# Designing a minibinder against a bacterial Hsp90 ATPase activator homologue

The target is a bacterial protein containing an Activator of Hsp90 ATPase homologue 1/2-like C-terminal domain.

Target sequence: MTERSVVHSTFVIERLYPAAPSKVFFALSNPDAKRHWFTDPGNPMPSRYELDFRVGGKEINAGGPKDGPIHVYTATYWDIVPDQRIVYSYDMLFGDIRISVSLATIELFAEDKSTRLVLTEQGAFLDGHDTSGTREHGTGVLLDLLGKFLRIET

Starting binder, 63 residues: SIEEKRKEVRKLLKELREKVKNGEKADDPEVKIILGLIDDDDLDYQDEEILQNAIKKLRKLLQ

This is the structural model for those sequences.
Amino acid sequence: MTERSVVHSTFVIERLYPAAPSKVFFALSNPDAKRHWFTDPGNPMPSRYELDFRVGGKEINAGGPKDGPIHVYTATYWDIVPDQRIVYSYDMLFGDIRISVSLATIELFAEDKSTRLVLTEQGAFLDGHDTSGTREHGTGVLLDLLGKFLRIET
Amino acid sequence: SIEEKRKEVRKLLKELREKVKNGEKADDPEVKIILGLIDDDDLDYQDEEILQNAIKKLRKLLQ
């Protein structure tokens, strides 16, 4: 029997990046930069990435396996303090099914020559299609890719 | 040495900035990215691995 449900949860991820807050913020806010690390550049499938980085602006990241269902990430930015804080909400579609809706906050703290990034996400996970643990893991992988980007790794 | 790498990055950045100023490579997203990530003022604080990665990337973009 398929049942409707919502599971709410909060997770926090912390990373230390060897870059000043302004460089981390550049990577989070510049469309060319973010497209490079936030999407899979090796995927030959058509992908859609758009970023209008401003309060009220939208971000769209759509992609997936060649013959599989498409994941569509759609975000709205609500609060932006340059080099310090970004607050946004997003939903995730898998095919035609909305699997989650989240509020996310990224905070940047200067630590000597580095930046400590703290991501806090509060999510509503719908009908068992995804879990907070799986989302936290995938988000951590993306933040590791940001680290490689900031180190200019190819 | 790390100081030799800093000097090389400064040299390559200057070359790339001159090309961009003259209208060459100005629309290349990878050029925009590297110029956004590396600042002359921060080179004294970058570790040697990042400097080496920067050198490799800058040389590729200047080819």

The target site combines the helical residues Lys23, Phe26, Asp32, His36, Phe149 and Arg151 with the loop residues Pro18, Lys113 and Ile152. The binder approaches it mainly through helices 2 and 4, and all mutations are in the binder. Every structure and binding outcome here is computed rather than measured.

## 1. Glu30→Met + Ile38→Thr

The predicted call on Glu30→Met + Ile38→Thr: much worse. In the starting binder, Glu30 grazes target His36 and Ile38 rests against target Ile152. The variant has no reliable docked structure. Threonine offers less nonpolar surface than isoleucine, but either mutation could be responsible.

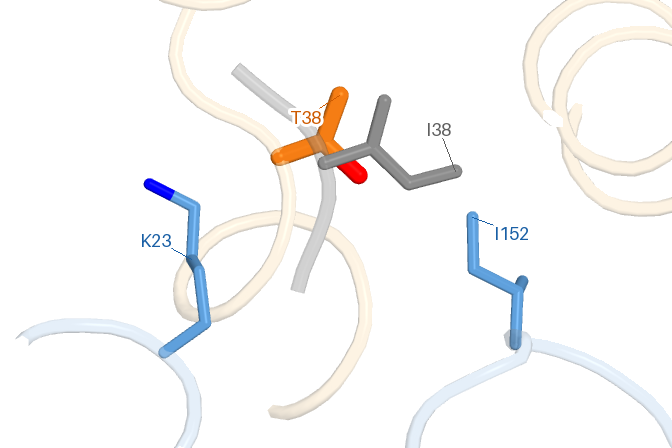
Ile38→Thr with target Lys23 and Ile152; close-ups show the old side chain in gray, the new in orange and target residues in blue. The close-ups each come from a single predicted structure, whose polar contacts are dashed; only those that persist from model to model count as bonds in the text.

## 2. Asp47→Phe + Glu49→Gln

In a word, the prediction for Asp47→Phe + Glu49→Gln is worse. Both original carboxylates form salt bridges with target Arg151. Phe47 instead meets target Pro18, and Gln49 finds no lasting partner. Losing both bridges apparently outweighs the new packing and an added hydrogen bond from Glu30 to target His36.

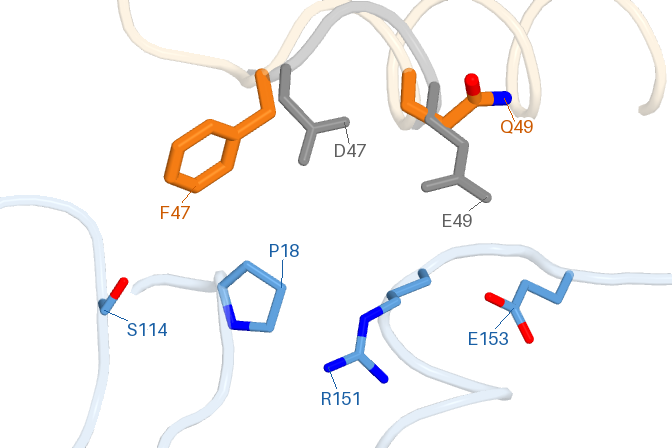
Asp47→Phe + Glu49→Gln with target Pro18, Ser114, Arg151 and Glu153.

## 3. Asp47→Tyr + Ala54→Ser

Judged against the current lead, the Asp47→Tyr + Ala54→Ser variant's predicted hold is far looser. Tyrosine removes a charge paired with target Arg151, while serine adds a hydroxyl where Ala54 just brushes target Ile152. With no dependable pose, their effects cannot be separated.

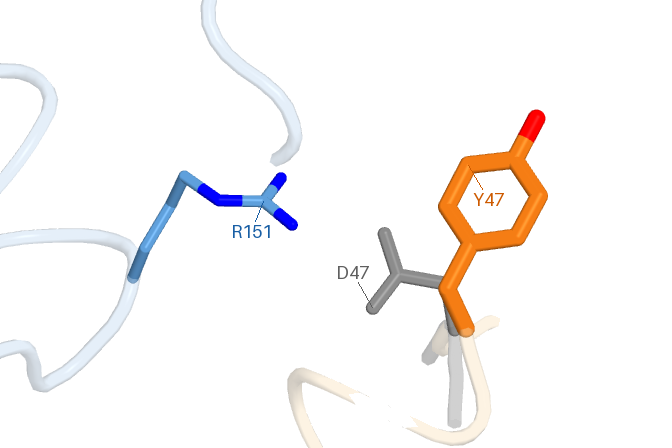
Asp47→Tyr overlaid on the earlier pose, with target Arg151.

## 4. Ile38→Phe + Lys57→Tyr

Introducing Ile38→Phe + Lys57→Tyr is expected to lower binding. Both positions touch target Ile152 before and after, and binder Ile33 gains contact with target His36. These contacts do not explain the decline.

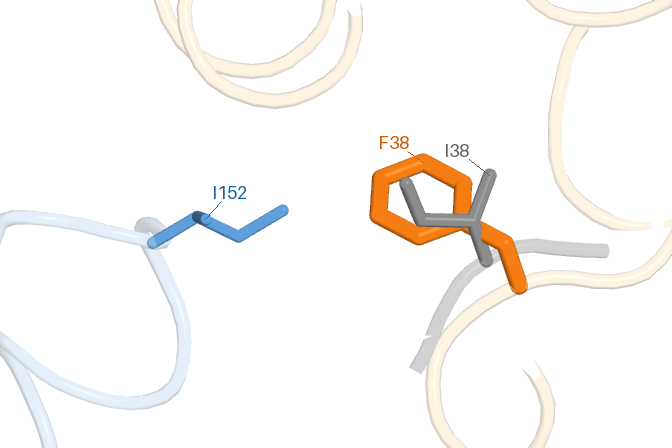
Ile38→Phe with target Ile152.

## 5. Asn53→Leu

The model suggests that Asn53→Leu leaves affinity much lower than before, with no convincing pose. Asn53, on helix 4, lies against target Ile152 and hydrogen-bonds to the backbone of target Arg151. Leucine is similar in size but has no polar side-chain atoms, which suggests that this bond matters.

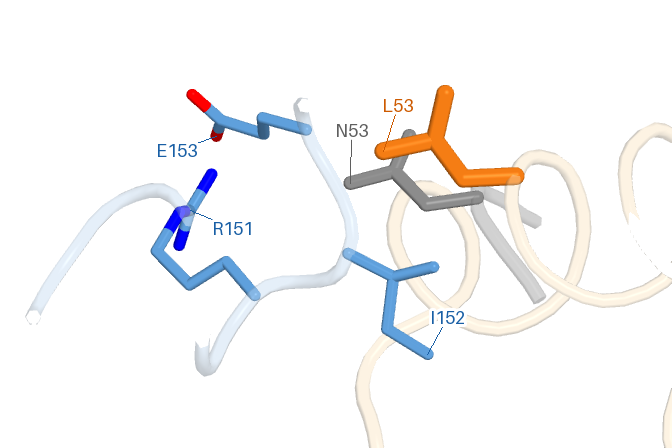
Asn53→Leu with target Arg151, Ile152 and Glu153.

## 6. Glu30→Leu + Ile38→Glu

For Glu30→Leu + Ile38→Glu, predicted binding deteriorates sharply, and docking becomes uncertain. A nonpolar group replaces the acid near target His36, and a charge replaces the hydrocarbon against target Ile152. Either mismatch could account for the loss.

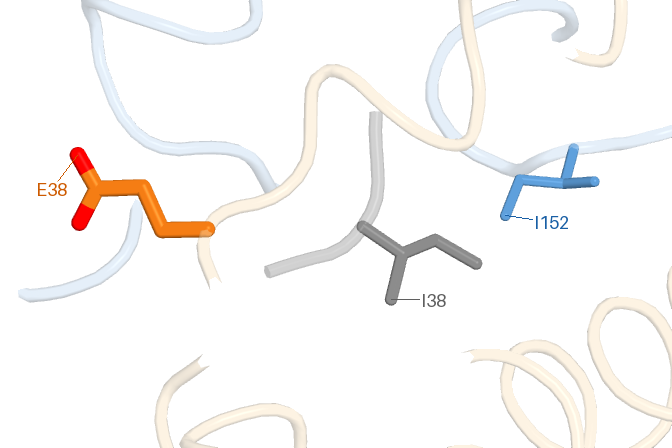
Ile38→Glu overlaid on the earlier pose, with target Ile152.

## 7. Leu37→Phe + Ala54→Asn

The computed call on Leu37→Phe + Ala54→Asn: much worse. Leu37, on helix 2, nestles against target Phe26 and Phe149, and Ala54 sits at the edge of target Ile152. Both replacements are larger, so crowding is plausible, but no trustworthy pose emerges to confirm it.

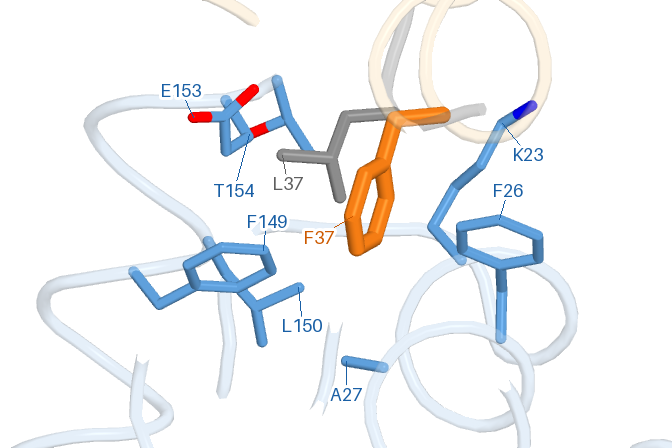
Leu37→Phe with target residues including Lys23, Phe26, Phe149 and Leu150.

## 8. Leu37→Asp

Summed up briefly, the forecast for Leu37→Asp is far worse, with no settled binding mode. Aspartate would bring a carboxylate against target Phe26 and Phe149. Stripping water from a charge is costly, and these rings probably offer little in return.

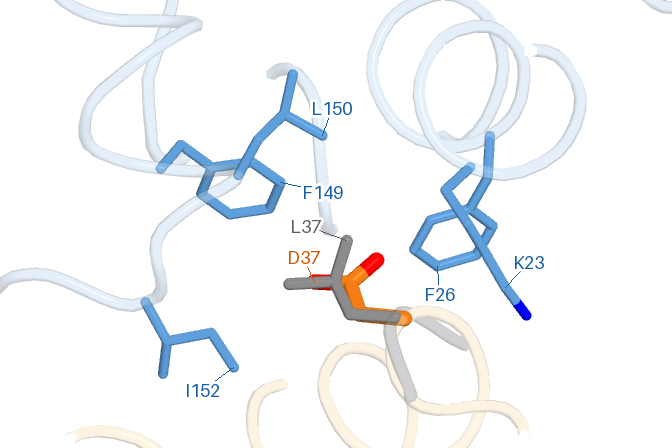
Leu37→Asp overlaid on the earlier pose, with target Lys23, Phe26, Phe149, Leu150 and Ile152.

## 9. Pro29→Lys

Relative to the current lead, the Pro29→Lys variant's modelled hold is firmer. Pro29, on helix 2, simply touches target Asp32. Lysine keeps that contact and adds a salt bridge, the likely source of the gain, while Glu30 acquires a hydrogen bond to target His36. This variant becomes the current lead.

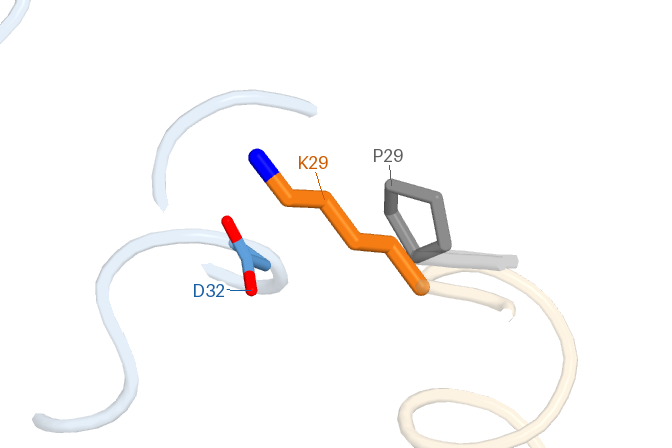
Pro29→Lys with target Asp32.

## 10. Tyr45→Val

Introducing Tyr45→Val is predicted to lower binding greatly, leaving no credible pose. Tyr45, on helix 3, packs against target Lys113. An aromatic ring offers a broad face to lysine's long side chain, and valine is probably too short to replace it.

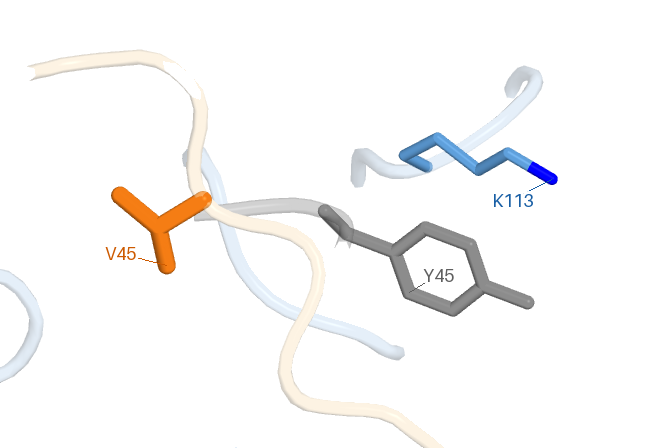
Tyr45→Val overlaid on the earlier pose, with target Lys113.

## 11. Ile50→Asp

The model suggests that Ile50→Asp leaves affinity far lower, and it cannot place the binder with confidence. Ile50, on helix 4, packs against target Pro18 and Arg151. Although an acid might seem to suit arginine, this position appears to need nonpolar bulk.

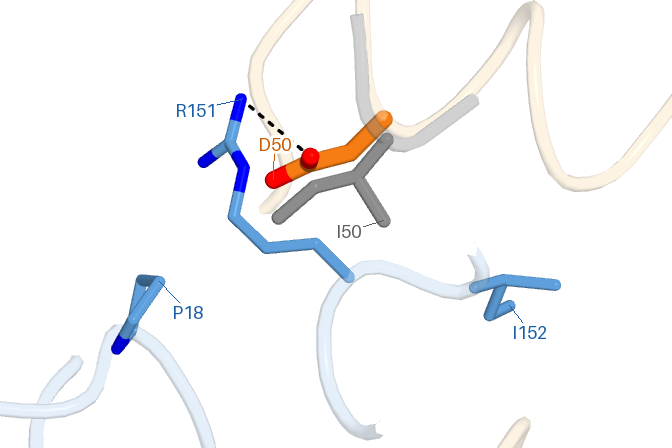
Ile50→Asp with target Pro18, Arg151 and Ile152.

## 12. Gly36→Phe

For Gly36→Phe, predicted binding improves. Gly36, on helix 2, offers only a backbone hydrogen bond to target Lys23, whereas the new ring lies against target Lys23 and Phe26, probably covering unused surface. Its neighbours adjust: Ile33 gains contact with target Phe26, while Leu37 loses that contact and takes over the backbone bond. The current lead now carries Lys29 and Phe36.

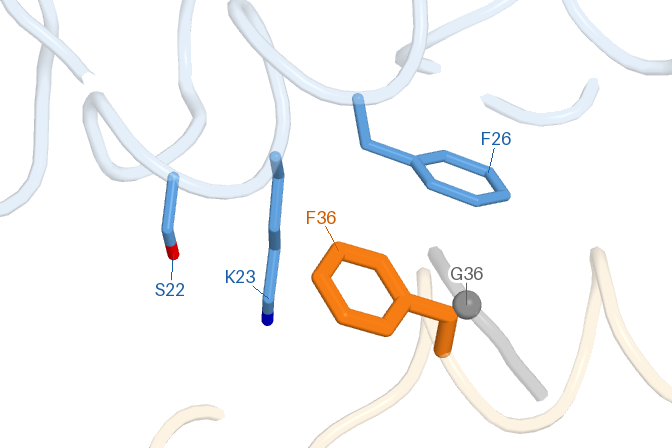
Gly36→Phe with target Ser22, Lys23 and Phe26.

## 13. Lys57→Trp

The predicted call on Lys57→Trp: much worse, with no reliable pose. Lys57, on helix 4, lies against target Ile152. A rigid, bulky ring may fit here less well than a flexible chain, a reading consistent with the earlier variant containing Tyr57.

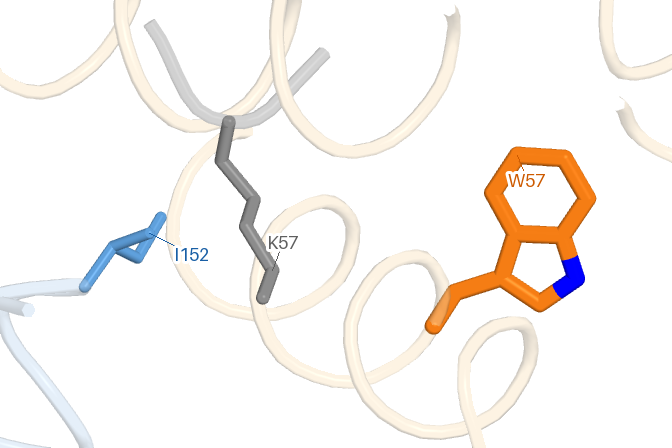
Lys57→Trp overlaid on the earlier pose, with target Ile152.

## 14. Lys29→Leu

In a word, Lys29→Leu is predicted to be worse. Leucine still touches target Asp32 but cannot form the salt bridge, and a new backbone hydrogen bond from Phe36 to target Lys23 does not compensate. Since lysine outperforms both proline and leucine, its charge is probably what counts.

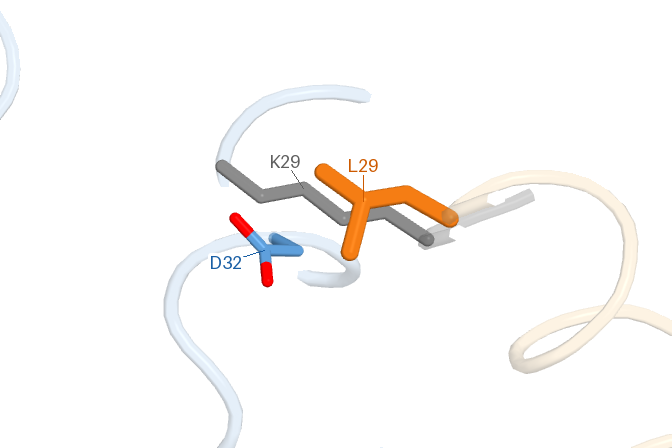
Lys29→Leu with target Asp32.

## 15. Asp39→Glu + Gln46→Met

Judged against the current lead, the Asp39→Glu + Gln46→Met variant's computed hold is firmer. Loop residue Asp39, originally salt-bridged to target Lys23, scarcely reaches it in the current lead; the longer glutamate restores the bridge. Position 46 trades a glancing contact with target Pro18 for one with target Ile152.

Binder Asp42 and Asp44 also come to rest on target Lys23 and Lys113, respectively, and the backbone bond to Lys23 passes from Leu37 to Phe36. The restored bridge is a plausible cause, though neither mutation is tested alone. Both join the current lead.

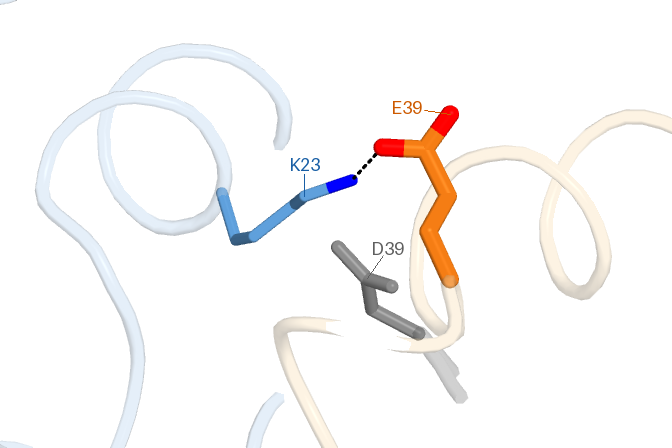
Asp39→Glu with target Lys23.

## 16. Leu37→Glu

Introducing Leu37→Glu is expected to lower binding drastically, and no dependable pose remains. Leu37 now packs against target Phe149. Glutamate reaches farther than aspartate but apparently meets the same difficulty: a charge on a nonpolar surface.

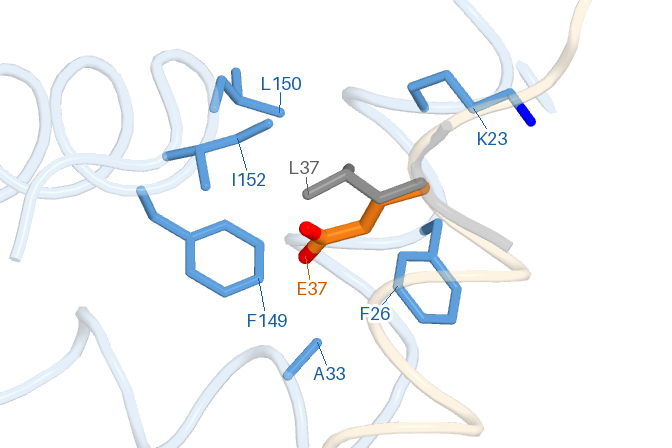
Leu37→Glu overlaid on the earlier pose, with target residues including Lys23, Phe26 and Phe149.

## 17. Asn53→Phe

The model suggests that Asn53→Phe leaves affinity much lower, with docking unresolved. Like leucine, phenylalanine offers nonpolar surface to target Ile152 but cannot replace the amide's hydrogen bond to the backbone of target Arg151. That shared deficit probably explains both results.

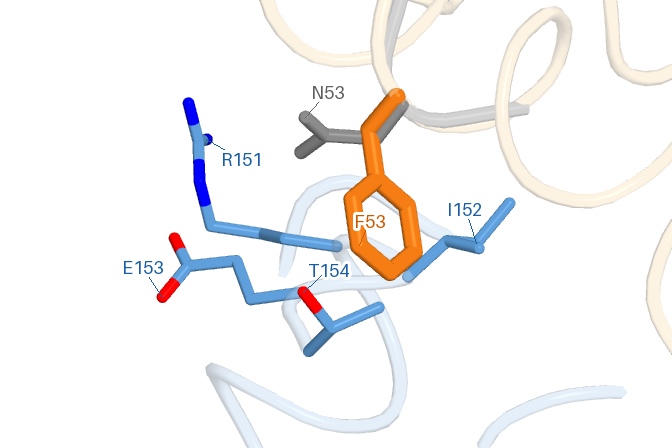
Asn53→Phe overlaid on the earlier pose, with target Arg151, Ile152, Glu153 and Thr154.

## What this target wants from a binder

The best design carries Pro29→Lys + Gly36→Phe + Asp39→Glu + Gln46→Met. It is predicted to bind far better than the starting binder, with a confidently modelled interface.

Final sequence: SIEEKRKEVRKLLKELREKVKNGEKADDKEVKIILFLIEDDDLDYMDEEILQNAIKKLRKLLQ

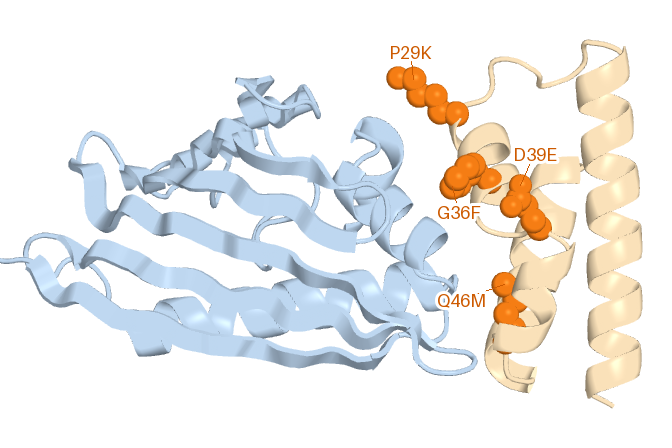
The final complex, with the target in pale blue, the binder in pale orange and the side chains that differ from the start as orange spheres.

The predictions favor a nonpolar centre, with binder Ile33, Phe36 and Leu37 covering target Phe26 and Phe149, and binder Ile50 against target Pro18 and Arg151. Binder Ile34, Ile38 and Lys57 surround target Ile152. The large ring of binder Tyr45 spans target Pro18 to Ala20, Lys113 and Ser114.

Around this centre, they favor matched polar partners: binder Lys29 for target Asp32, binder Glu39 and Asp42 for target Lys23, and binder Asp47 and Glu49 for target Arg151. Binder position 53 appears to need a hydrogen-bonding side chain, such as asparagine, for the target backbone.

They argue against acids at binder positions 37 and 50, nonpolar replacements at 29 and 53, valine at 45 and tryptophan at 57. The evidence for keeping Glu30, Ile38, Asp47, Glu49 and Ala54 is less direct, because each is changed only alongside another residue.